A leucine on a helix of the target, a GIY-YIG domain-containing protein from Vibrio mangrovi, sits among phenylalanines and other nonpolar side chains at the site of interest. A 64-residue minibinder lays two helices over this surface. The structures and binding outcomes that follow come from computation, and none has been measured.

Target sequence: MEMNKFDFMVNGAEISSPSPAIYCLVSMNPRCIYIGQTNSKLGVLGRFSQHLSETSSNTFKQRIRTLFNYDEYTYDSIHGTYFSLPNRECFTSSASDYREAIEGLVQSELISIAAQKKFIVVSRVSKNRLCEQSEIKTLSQAVVEKFGKFLRCF

Starting binder: MRKKVTEEELKFAYEVLKLAKIIAGGDSEESLRSFKEIYENVLKQMGITDEEYIKYYKKVKAEQ

Predicted structure:
Amino acid sequence: MEMNKFDFMVNGAEISSPSPAIYCLVSMNPRCIYIGQTNSKLGVLGRFSQHLSETSSNTFKQRIRTLFNYDEYTYDSIHGTYFSLPNRECFTSSASDYREAIEGLVQSELISIAAQKKFIVVSRVSKNRLCEQSEIKTLSQAVVEKFGKFLRCF
Amino acid sequence: MRKKVTEEELKFAYEVLKLAKIIAGGDSEESLRSFKEIYENVLKQMGITDEEYIKYYKKVKAEQ
Repeated sequence: MEMNKFDFMVNGAEISSPSPAIYCLVSMNPRCIYIGQTNSKLGVLGRFSQHLSETSSNTFKQRIRTLFNYDEYTYDSIHGTYFSLPNRECFTSSASDYREAIEGLVQSELISIAAQKKFIVVSRVSKNRLCEQSEIKTLSQAVVEKFGKFLRCF
Repeated sequence: MRKKVTEEELKFAYEVLKLAKIIAGGDSEESLRSFKEIYENVLKQMGITDEEYIKYYKKVKAEQ
């Protein structure tokens, strides 16, 4: 597998530490996008490694397999970016409901933007009531702007 | 006395650090500094010593 582009190489300590974040993984073949959230022990880097592995945590690969009826799947190429959320208890909480609210809005709002570049968004979570809060909407818009800009590179 | 690190934990650290090497790029001073920061942080977060990781790394490379 060849991995071509990550836009966070200059901040190694941040990406390998617990930090609440929304992330975006992009597969070019098939053209798919996985939007997720994390505050895991090894940060965005650890979560990306799980997606690339053959463990049950490789959710992006599982979604590609299901959507395209593959028995097995190995990424041809994969790219990634992330958006750090405020380091406050509501975003770092193990309950993850604030991160999931943003995750769900970003997934929904990126569908049309991704389709313009012929990407399918393969990740979805149920929206929760926190999606109605203005701060959640504002943060989600910022994430969509960053990920939309990233997607234009493909 | 701390708990022994499992082989599963060492394997995960190895896979994360392999990805980190790809992301950090080549042998520039900036790339090496970035990788060193990731290396130290991963081992710290997982409770793995340099000695434990290096032993595992050598084992993996000998099997290739």

That leucine is the target's L45. Initially, the binder's first helix covers it and the nearby F6, F8 and F48, while the second runs past target residues M9 to S17 and reaches K41 and L42. Every substitution is in the binder, and each round is compared with the parent sequence, the best design up to that point.

## Round 1: I38M

I38M ranks better and becomes the parent sequence. On the binder's second helix, isoleucine meets only the target's G12, whereas methionine also reaches I15, S16 and L45. Its longer, flexible chain probably fills space that the branched one leaves open. Neighboring contacts shift too: binder E37 gains a hydrogen bond to the target's A13 backbone, while binder N41 loses one to the S16 backbone.

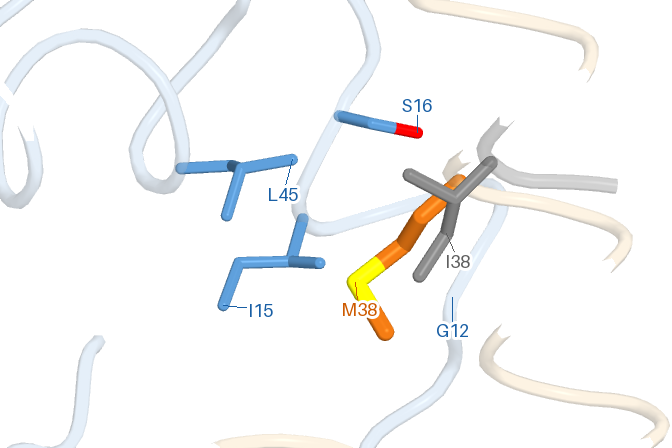
I38M beside target G12, I15, S16 and L45, with the old side chain gray, the new one orange and the target's residues blue. The close-ups each come from a single predicted structure, whose polar contacts are dashed; the text counts only contacts that most of the models share.

## Round 2: S34M/M46F

S34M/M46F is predicted to bind more weakly. Both positions lie on the second helix. Serine 34 hydrogen-bonds to the target backbone at V10 and G12, and methionine trades those bonds for nonpolar contact with G12 and A13. Phenylalanine 46 keeps target L42 and adds K41, but binder I23 loses target F6 and I15. Either substitution could be responsible.

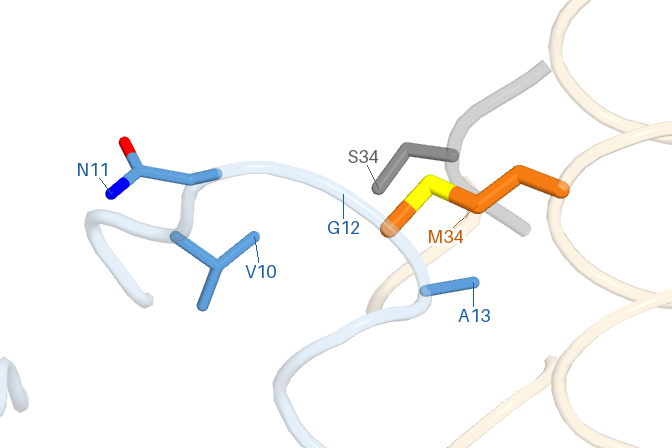
S34M with target V10, N11, G12 and A13.

## Round 3: N41T

N41T ranks far worse. The binder's asparagine, on the second helix, hydrogen-bonds to the target's S16 and the backbone of A13. Threonine merely rests against S16, and binder M38 loses its contact with that serine. Threonine is polar too, but it probably lacks the reach and geometry of the amide.

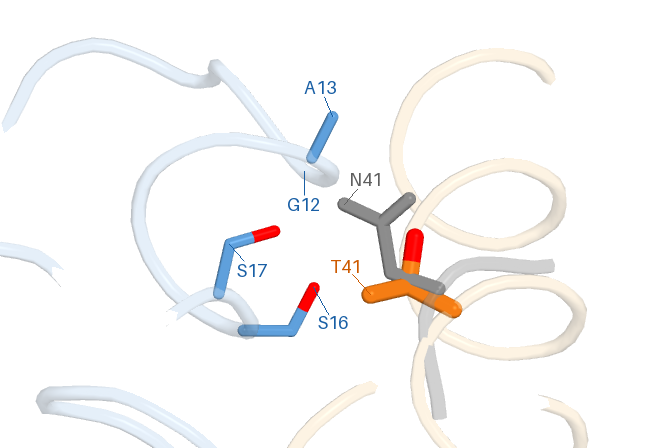
N41T with target G12, A13, S16 and S17.

## Round 4: L19Q

With L19Q, predicted binding is far weaker. This first-helix leucine nestles among target F6, L45, F48, S49 and L52, and the glutamine variant cannot be placed reliably on the target. Burying an amide among mostly nonpolar groups likely costs its hydrogen bonds to water with little in return.

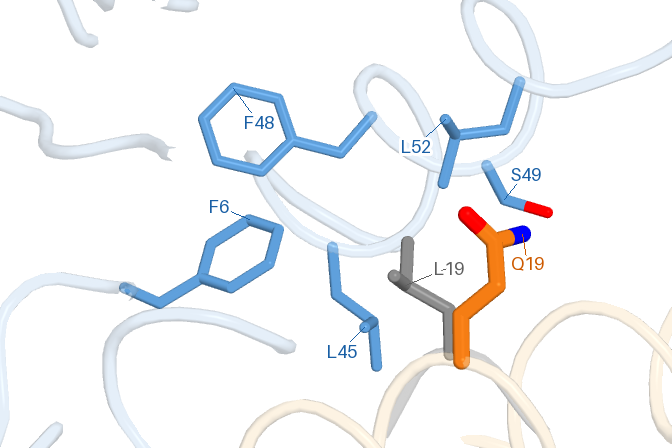
L19Q laid onto the earlier design's pose, with target F6, L45, F48, S49 and L52.

## Round 5: A20I/M38Y

A20I/M38Y ranks far worse. In the parent sequence, A20 on the first helix and M38 on the second both touch the target's L45. Both replacements are bulkier, so crowding is plausible, but the variant has no dependable bound arrangement to show which causes trouble.

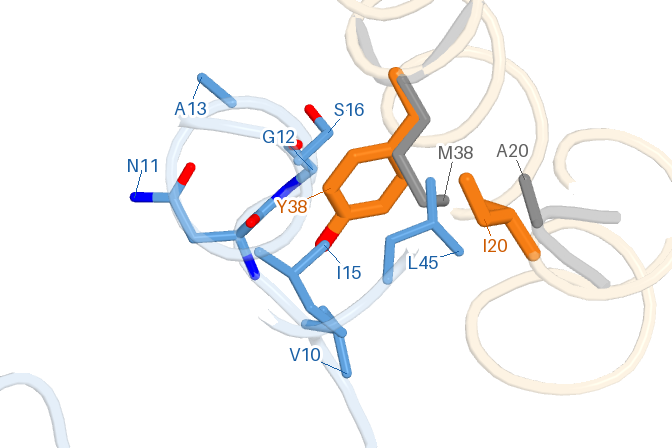
A20I/M38Y laid onto the earlier design's pose, near target G12, I15, S16 and L45.

## Round 6: V42I/Q45M

V42I/Q45M is expected to bind more weakly. On the second helix, valine 42 only grazes target L42 and L45, while isoleucine settles against both and S16. Methionine 45 adds target P18 but gives up the glutamine's backbone hydrogen bond with target K41. That loss may matter, though the pair cannot be separated. More contact does not guarantee a better design.

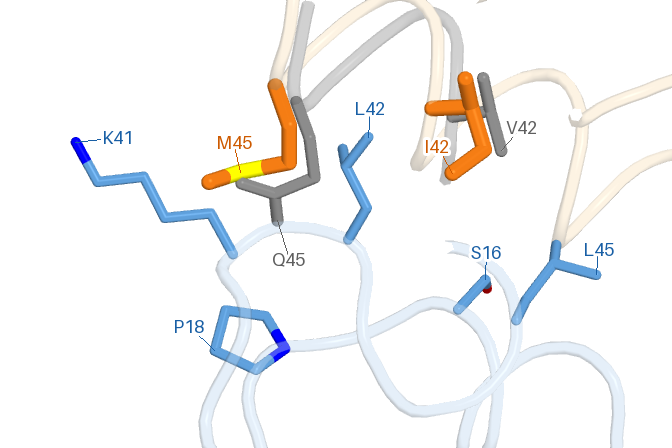
V42I/Q45M with target S16, P18, K41, L42 and L45.

## Round 7: A20P/E30N

A20P/E30N ranks far worse. Binder A20 normally touches target L45, and E30, on the second helix, lies against target M9. The variant finds no convincing position on the target. Proline is the natural suspect because it breaks a helix's backbone hydrogen bonding, but E30N may contribute.

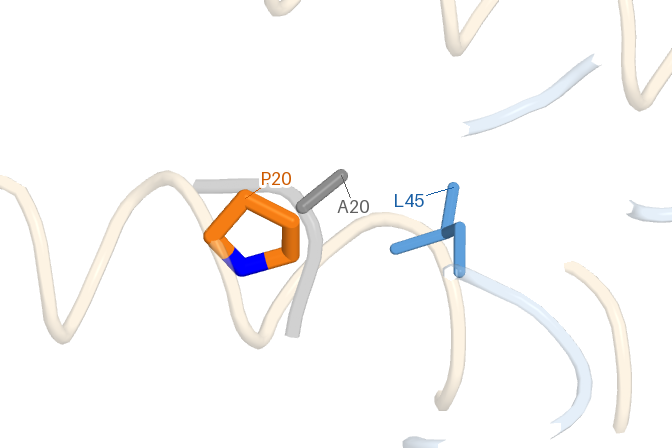
A20P laid onto the earlier design's pose, beside target L45.

## Round 8: F12W/E37K

F12W/E37K is predicted to bind more tightly, and both substitutions carry forward. By now the first helix's phenylalanine only brushes target L42, whereas the larger tryptophan lies against S49 and Q50. On the second helix, lysine 37 keeps contact with target A13 but gives up glutamate's hydrogen bonds to the G12 and A13 backbone. The broad indole ring is a plausible source of the gain, although it is not tested alone.

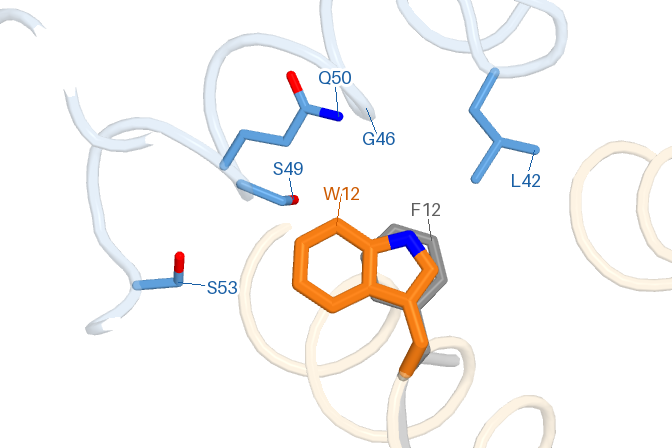
F12W with target L42, G46, S49, Q50 and S53.

## Round 9: I23K/M38Y

I23K/M38Y ranks far worse, with no trustworthy model of the complex. Lysine brings a charge to the first helix where isoleucine meets the target's nonpolar F8 and I15. Tyrosine puts a rigid ring where methionine now fits against target A13 and S16. Both designs containing M38Y fare poorly, but each carries another suspect substitution.

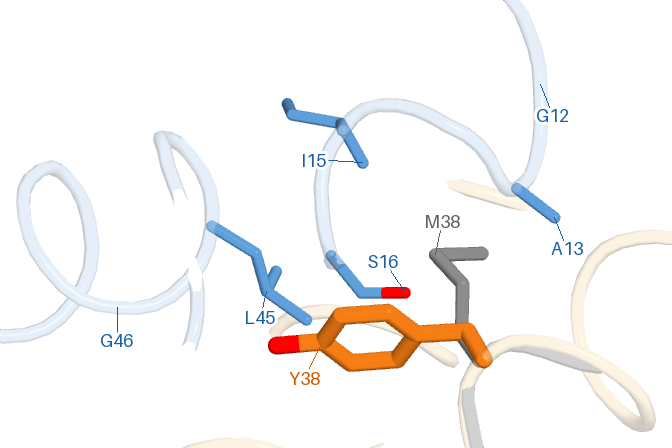
M38Y laid onto the earlier design's pose, near target A13, I15, S16 and L45.

## Round 10: K18R/S34L

K18R/S34L ranks better and gives the new parent sequence. Lysine 18, on the first helix, has no lasting contact, and arginine only skims target M3. Serine 34 at this stage scarcely meets target G12 and A13, while leucine sits against both. Binder N41 also gains a hydrogen bond to target S17. Leucine may cover these small residues well, but methionine touched the same pair in round 2, and both rounds include a second change.

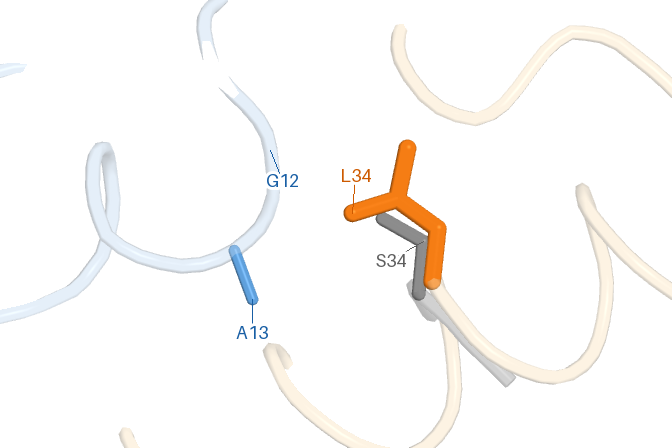
S34L with target G12 and A13.

## Round 11: K3Y/A20N

For K3Y/A20N, computed binding is far weaker and the binder's placement is uncertain. Binder K3 lies in a loop with no consistent target contact, so suspicion falls on A20N, which puts a larger, polar group beside target L45. All three replacements of A20 accompany large losses, suggesting a snug spot suited to alanine, though none is made alone.

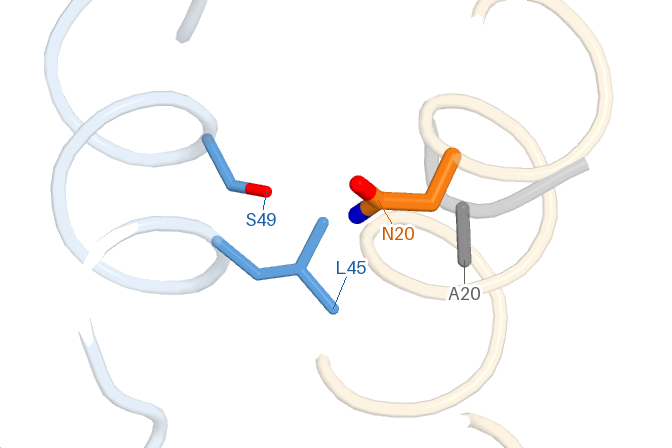
A20N laid onto the earlier design's pose, with target L45 and S49.

## Round 12: I23L

I23L ranks about the same, and the parent sequence keeps isoleucine. Both side chains contact target F8 and V10. They match in size and hydrophobicity, and this patch appears indifferent to where the chain branches.

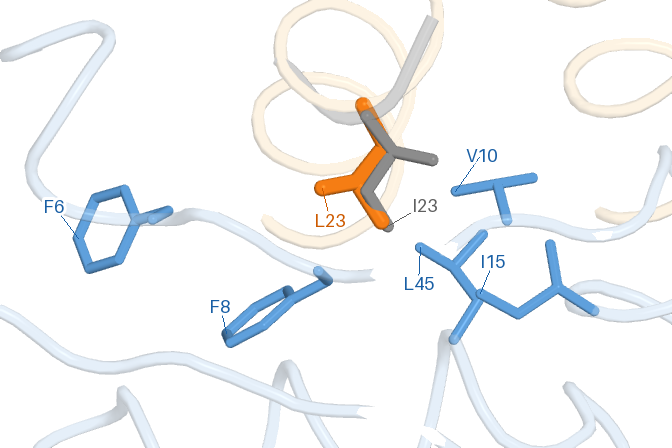
I23L with target F6, F8, V10, I15 and L45.

## Round 13: W12E/M38Q

W12E/M38Q is predicted to bind far more weakly. Tryptophan spans target S49, Q50 and S53, whereas glutamate touches only L42. Glutamine 38 loses target A13, meets I15 and hydrogen-bonds to S16, including its backbone. Those new bonds do not rescue the pair, perhaps because two large nonpolar surfaces disappear at once.

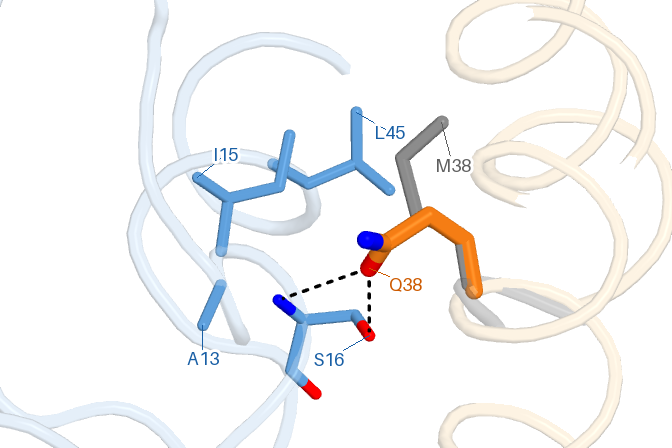
M38Q with target A13, I15, S16 and L45.

## Round 14: M38I

M38I ranks worse. Restoring the original isoleucine keeps contact with target A13 but loses S16. This mirrors round 1 in a different background, so two single substitutions now favor methionine, probably for its reach.

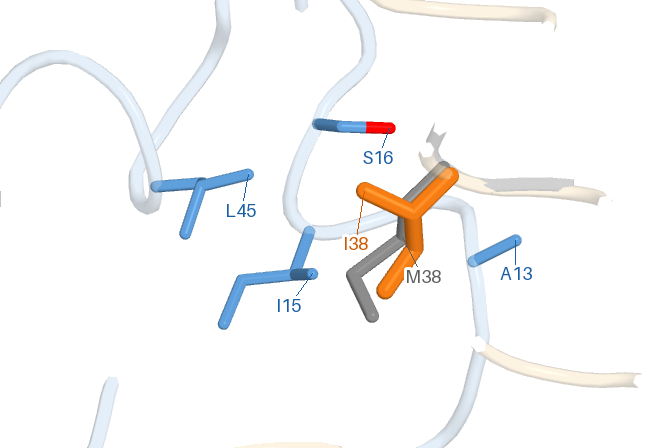
M38I with target A13, I15, S16 and L45.

## Round 15: W12L/K37W

W12L/K37W ranks far worse. Like glutamate before it, leucine 12 meets target L42 in place of S49, Q50 and S53. Tryptophan 37 touches only target A13, as lysine does, and binder N41 loses its hydrogen bond to target S17. Hydrophobicity alone may not suffice at position 12, although K37W could share the blame.

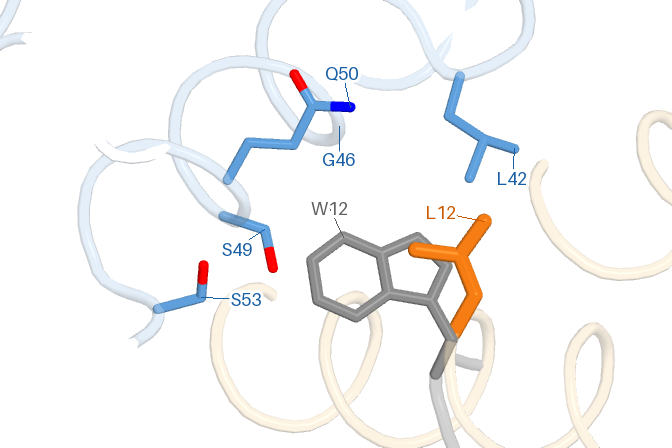
W12L with target L42, G46, S49, Q50 and S53.

## Round 16: R18M/M46F

R18M/M46F is expected to bind far more weakly, and no reliable complex emerges. Binder R18 makes only glancing contact with target M3, and M46 rests on target L42, so the contacts do not explain so large a drop. M46F also appears in round 2's weaker design, which casts doubt on it without isolating it.

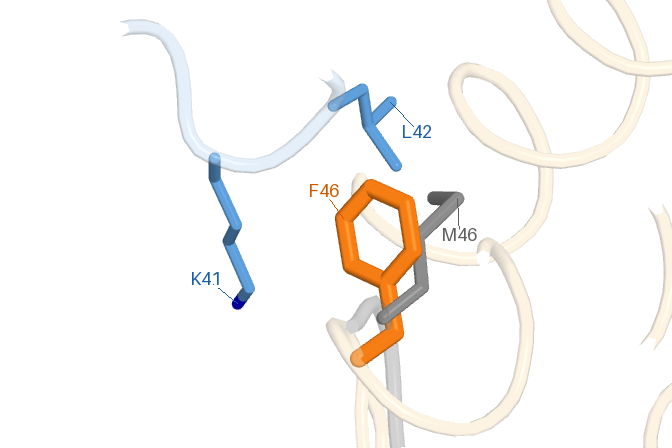
M46F with target K41 and L42.

## What the target asks of a binder

The best design comes from round 10 and carries F12W/K18R/S34L/E37K/I38M. It ranks far better than the start, and its interface is predicted with confidence.

Final binder: MRKKVTEEELKWAYEVLRLAKIIAGGDSEESLRLFKKMYENVLKQMGITDEEYIKYYKKVKAEQ

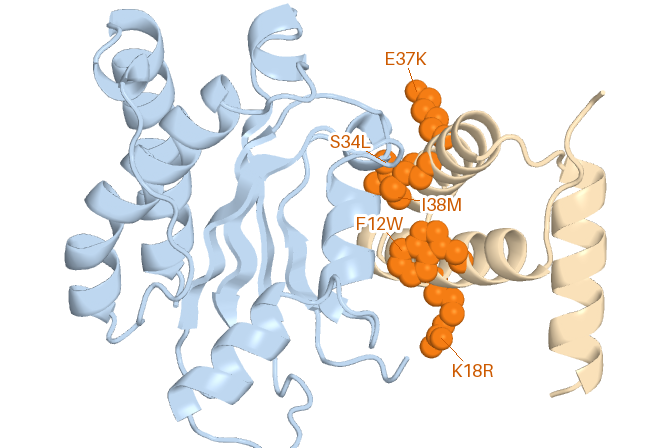
The final complex, with the target pale blue, the binder pale orange and side chains that differ from the start as orange spheres.

On the first helix, the predictions favor a nonpolar face, with L19 among target F8, L45, F48, S49 and L52, and isoleucine or leucine at 23 against F8 and V10. Binder V16 covers target L42 and L45, and I22 meets F6. Less certainly, they favor a small residue at 20 beside target L45 and a broad tryptophan at 12 over S49, Q50 and S53.

On the second helix, they favor flexible methionine at 38 against target A13 and S16, and asparagine at 41 to hydrogen-bond with S16 and S17. Binder L34 and K37 lie over the G12 and A13 region, while Q45 and M46 meet the K41 and L42 loop, though these choices rest on paired substitutions.

The clearest changes to avoid are glutamine at 19, threonine at 41 and isoleucine at 38. Paired results also argue against enlarging A20 or replacing it with proline, placing a charge at 23, shrinking W12, and putting aromatic rings at 38 or 46.